User: The target is a DRBM domain-containing protein from Weeksellaceae, possibly just one domain of it. The site spans several strands, with nearby loops and a helical face.

Target sequence: MVADIEQLKQTIQAKGFRVEHYESPMQFNIIVQTKTGDHCFGEIFTGCNVNERIIIKNRACEKLKELIKQN

Starting nanobody: QVQLQESGGGLVQAGGSLRLSCAASRSLSGAKVTNWYRQPPGMQRELVATINSDGRTYYADSVKGRFTISRDRARNTVYLQMNSLKPEDTGVYYCNALYPSYDPYGYLAYWGQGTQVTVSS

How should I read the comparisons?

Advisor: Every structure and verdict reflects a computed view of the interface, not a laboratory measurement. Each design is compared with the working design, the best so far. Initially that is the starting nanobody, which has no reliable predicted placement on the target. Numbering is sequential along each chain, not by an antibody scheme.

User: Should Y58→N, in the binder's CDR2, be considered a gain-of-binding replacement?

Advisor: No, it is predicted to lose binding. A large aromatic becomes a small amide, but neither version docks convincingly, so contacts cannot explain the loss.

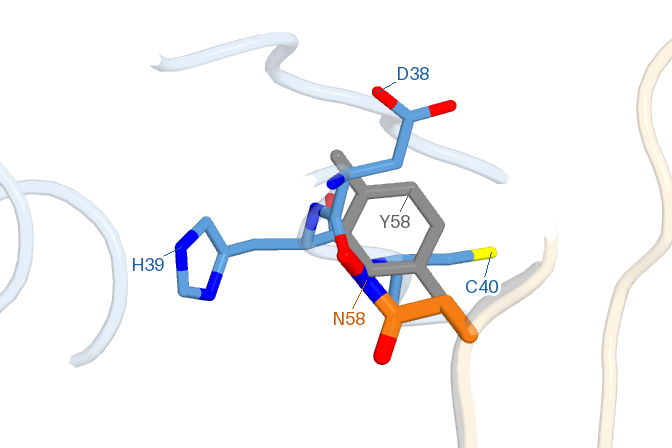
Y58→N is overlaid near target D38, H39 and C40, with the old side chain gray, the new one orange and target residues blue. Only one of the repeated predictions is pictured each time, with dashes for its possible hydrogen bonds; the text counts only contacts that most of the models share.

User: Tag Y58→E/A109→L as better, worse or a tie.

Advisor: Worse, by prediction. It adds negative charge to CDR2 and bulk to CDR3. Placement stays uncertain, and neither replacement can be blamed alone.

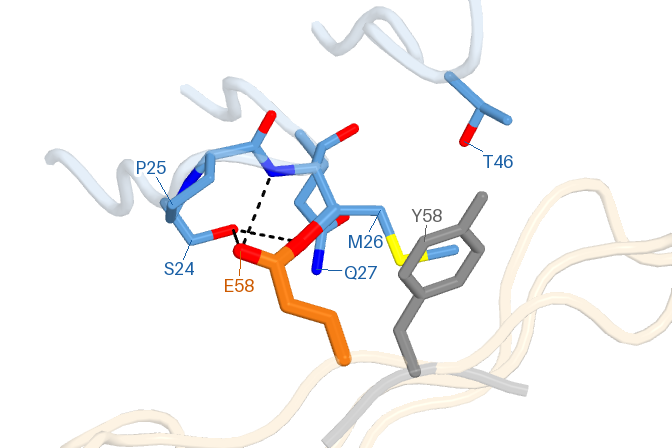
Y58→E is shown with target S24, P25, M26, Q27 and T46.

User: Does Y107→R outperform the working design?

Advisor: No, it is expected to underperform. A CDR3 ring gives way to a flexible cation, with no dependable interface to show why that hurts.

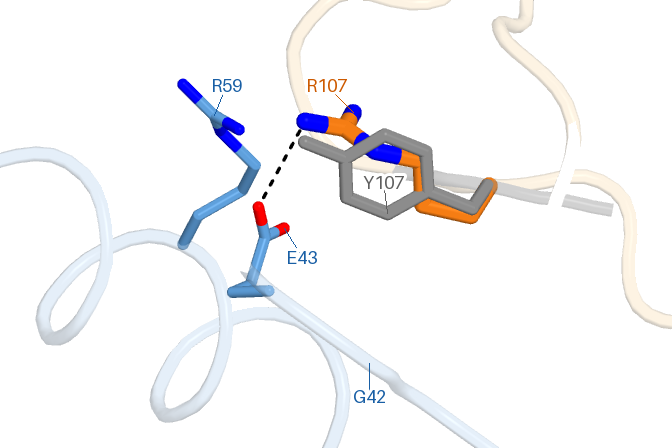
Y107→R is overlaid near target G42, E43 and R59.

User: Should T50→L/Y58→Q count as a gain?

Advisor: No, predicted binding is about the same. Both replacements lie in CDR2, and the docking remains unresolved. The starting sequence is still the working design.

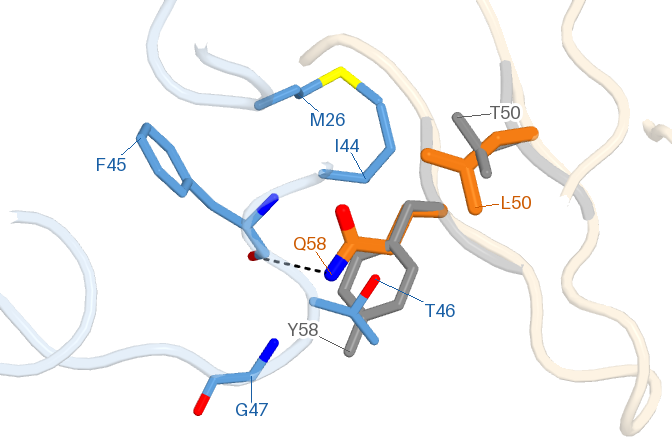
T50→L/Y58→Q is overlaid near target M26, I44, F45 and T46.

User: Is D103→E/G106→Y better, worse or a tie?

Advisor: Better in the prediction, and it becomes the working design. A credible complex now appears. In CDR3, E103 forms a salt bridge with target K63, while Y106 hydrogen-bonds to target H39 and rests against H39 and F41. Glutamate reaches farther than aspartate, and tyrosine supplies a surface that glycine lacks while restricting the backbone. Either or both could explain the gain.

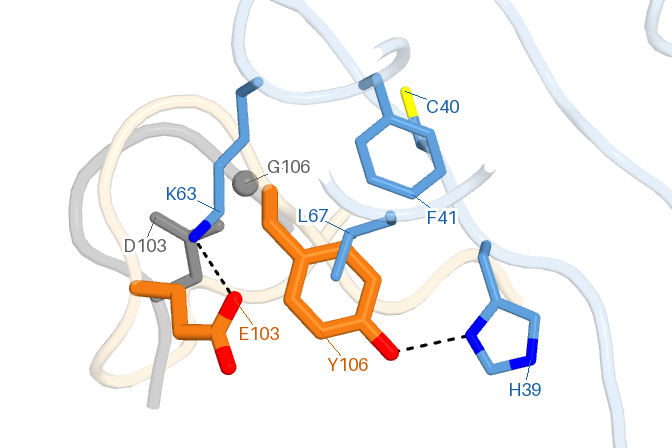
D103→E/G106→Y is shown with target H39, F41 and K63.

User: Does Y105→W/Y107→R beat that design?

Advisor: No, its modelled binding is worse. Binder Y105 and Y107 make backbone hydrogen bonds with target G42 and C40, respectively, as paired strands do. Y105 also lies against target E43, R59 and A60. With the replacements, no reliable placement remains. The new side chains may fit this pairing poorly, though their effects are not separated.

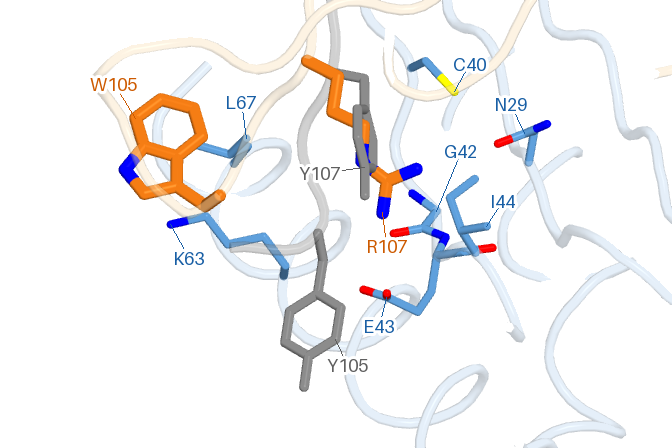
Y105→W/Y107→R is overlaid near target C40, G42, E43 and K63.

User: Should L98→F/Y105→G be considered a gain?

Advisor: No, it is predicted to lose binding, and the docking becomes uncertain. In the working design, L98 of CDR3 touches target C40. Phenylalanine may crowd that spot, while glycine removes the ring at 105 and may loosen the loop.

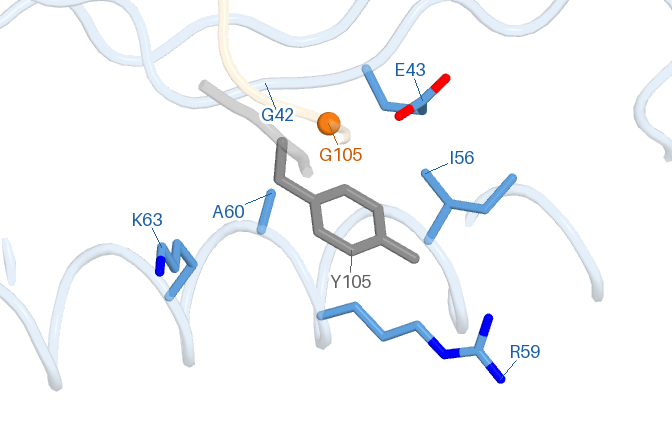
Y105→G is overlaid near target G42, E43, R59 and A60.

User: How would you tag L98→Y/A109→K?

Advisor: Far worse, as computed. Binder L98 meets target C40, and binder A109 sits against target D38, sharing a backbone hydrogen bond. The variant has no trustworthy pose. Lysine might seem a natural partner for that aspartate, but extra bulk at either position may prevent a close approach.

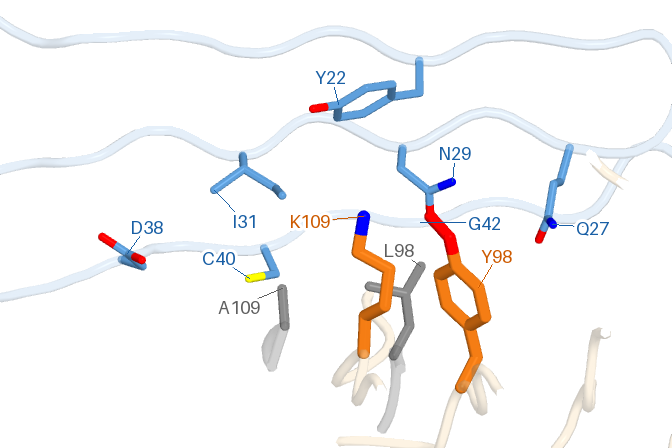
L98→Y/A109→K is shown with target Q27, I31, D38 and C40.

User: Does Y58→N outperform the present working design?

Advisor: Yes, by a large predicted margin, and it is carried forward. Binder Y58 leans on target S24, P25 and M26. Asparagine keeps the M26 contact and hydrogen-bonds to the backbone of target F45.

Elsewhere, binder K32 trades contact with target I44 for a salt bridge to E43. Binder Y37 gains a hydrogen bond to target Q27, and binder Q44 gains one to the backbone of target H21. Binder N35 and T50 let go of target Q27 and M26, respectively. The smaller side chain may let the whole face settle differently. The same replacement hurts in the starting sequence, so its value seems to depend on the altered CDR3.

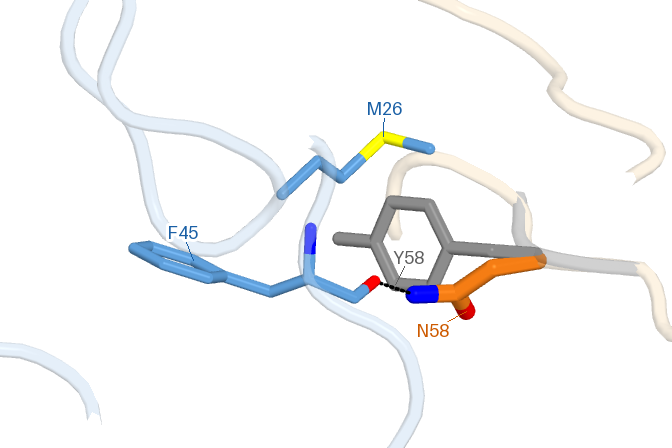
Y58→N is overlaid near target M26 and F45.

User: Is V33→S/L108→W a gain-of-binding design?

Advisor: Yes, it gains predicted binding, and both replacements stay. In CDR3, L108 only grazes target D38 and H39, whereas tryptophan covers G37, D38 and H39. In CDR1, serine gives up most of valine's contact with target I44, which binder N35 now meets. Binder R56 and N58 also reach target T46, while some packing on target Y22, A60 and K63 disappears. This comparison cannot divide the credit.

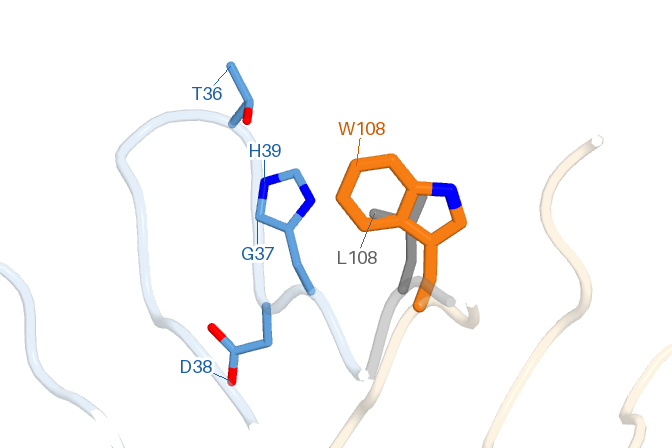
L108→W is shown with target T36, G37, D38 and H39.

User: Better, worse or tie for Y105→H?

Advisor: A predicted tie, so tyrosine stays. Histidine preserves the backbone bond to target G42 and the packing against I56 and R59, and hydrogen-bonds to target E43 instead of E52. Either polar ring seems to serve.

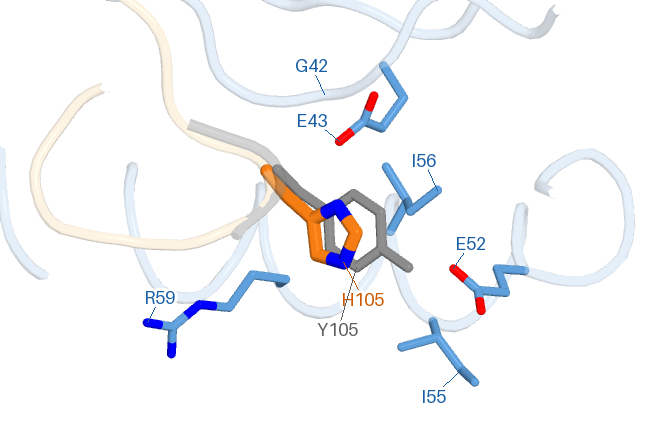
Y105→H is shown with target G42, E43, E52, I56 and R59.

User: Does L98→K/P104→R outperform the working design?

Advisor: No, it is predicted to fall far behind, with no convincing placement. Binder L98 nestles against target C40 and I44, while binder P104 just brushes target R59. Burying lysine in a nonpolar patch could be costly, and losing proline could relax CDR3. The two effects cannot be told apart here.

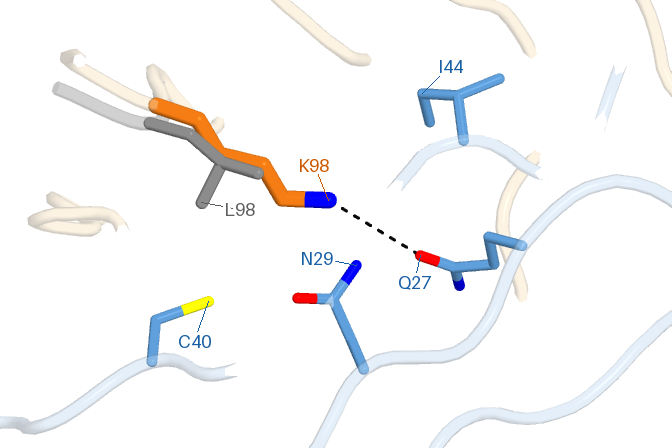
L98→K is shown with target Q27, N29, C40 and I44.

User: Should R56→K/N58→D count as a gain?

Advisor: No, modelled binding drops. In CDR2, lysine keeps arginine's contact with target T46. Aspartate still touches target M26 but loses T46 and the bond to the F45 backbone. Unlike asparagine, its side chain cannot donate a hydrogen bond, a plausible cause that this pair does not isolate. Binder N35 also loses target I44, and binder W108 loses target D38.

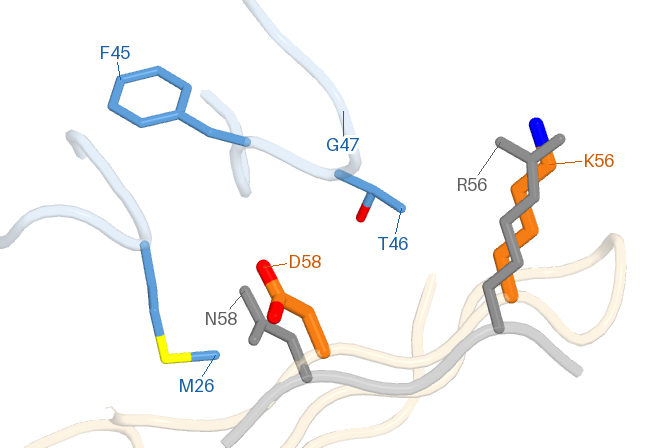
R56→K/N58→D is shown with target M26, F45 and T46.

User: Which tag fits T57→F/W108→I?

Advisor: A tie in predicted binding, so neither is kept. Position 57 in CDR2 hardly reaches target T46 with either side chain. Isoleucine at 108 retains target H39 but gives up G37 and D38, suggesting that the broader coverage is dispensable.

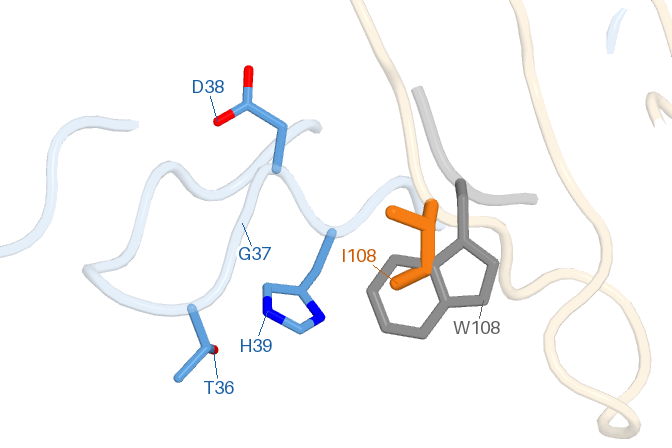
W108→I is shown with target T36, G37, D38 and H39.

User: Does W108→L alone beat the working design?

Advisor: No, they are expected to perform alike, and tryptophan stays. Leucine keeps only target H39, and binder A109 and W111 lose contact with target I31, while binder Q44 regains target Y22. Since this reversal costs little, S33 may contribute to the earlier paired gain, although its own slight contact does not explain how.

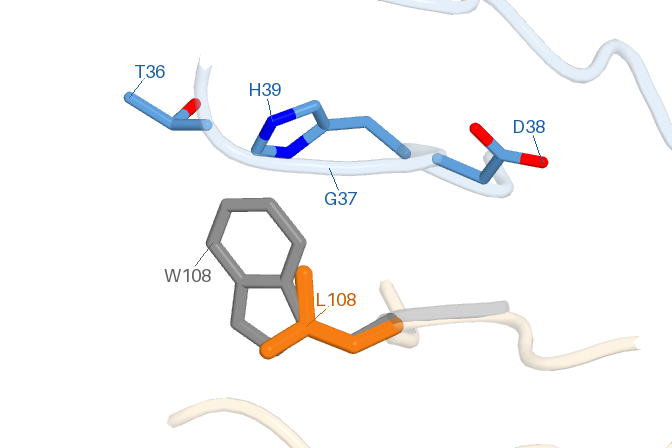
W108→L is shown with target T36, G37, D38 and H39.

User: Should K32→R/N58→D be considered a gain?

Advisor: No, it is predicted to lose binding, and the nanobody shifts. In CDR1, arginine replaces lysine's salt bridge to target E43 with packing on E43 and I44 and hydrogen bonds to Q27 and N29. Binder D58 bonds to target S24 instead of the F45 backbone. Some contacts form elsewhere, but binder Y37 and Q44 lose their hydrogen bonds. Both designs containing D58 do worse, which casts suspicion on it without proving it responsible.

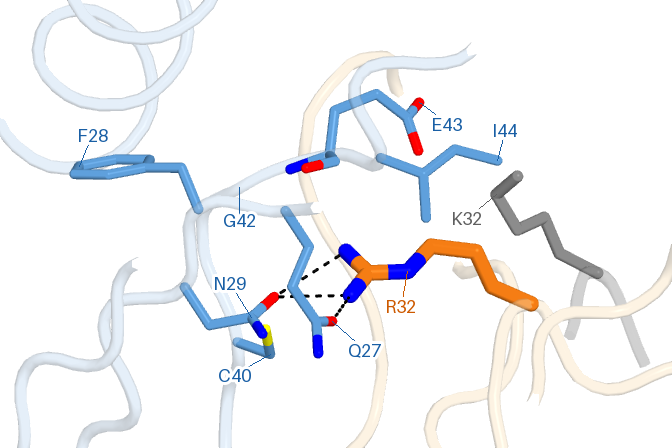
K32→R is shown with target Q27, N29, E43 and I44.

User: Which design is best overall?

Advisor: The one carrying V33→S/Y58→N/D103→E/G106→Y/L108→W. Its predicted binding is far better than the start's, and its interface is modelled with confidence.

Final sequence: QVQLQESGGGLVQAGGSLRLSCAASRSLSGAKSTNWYRQPPGMQRELVATINSDGRTNYADSVKGRFTISRDRARNTVYLQMNSLKPEDTGVYYCNALYPSYEPYYYWAYWGQGTQVTVSS

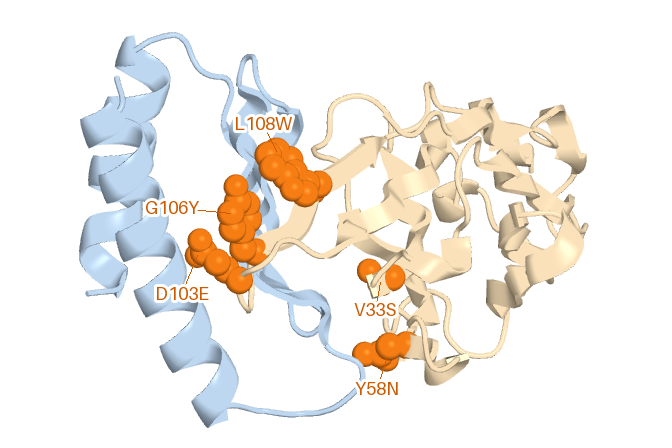
The whole complex shows the target in pale blue and the binder in pale orange, with side chains that differ from the start as orange spheres.

User: What does this target want from a binder?

Advisor: The predictions favor a CDR3 that pairs with the target's strand, joining the backbones of binder 105, 107 and 109 to target G42, C40 and D38. Tyrosine or histidine suits 105, against the helix. E103 and Y106 are favored as a pair, meeting target K63, H39 and F41. Position 108 accepts several hydrophobic side chains.

With that loop in place, the clearest single preference is asparagine at binder 58, a small neutral amide that bonds to the backbone of target F45. Binder K32 complements target E43. The framework also takes part: Y37 bonds to target Q27, R45 pairs with target E20, and L47 and W111 provide packing.

The predictions disfavor designs with aspartate at 58, arginine at 107, an aromatic or charged residue in place of L98, glycine or tryptophan at 105, or a larger residue at 109. Most of those warnings come from paired replacements, so each is tentative on its own.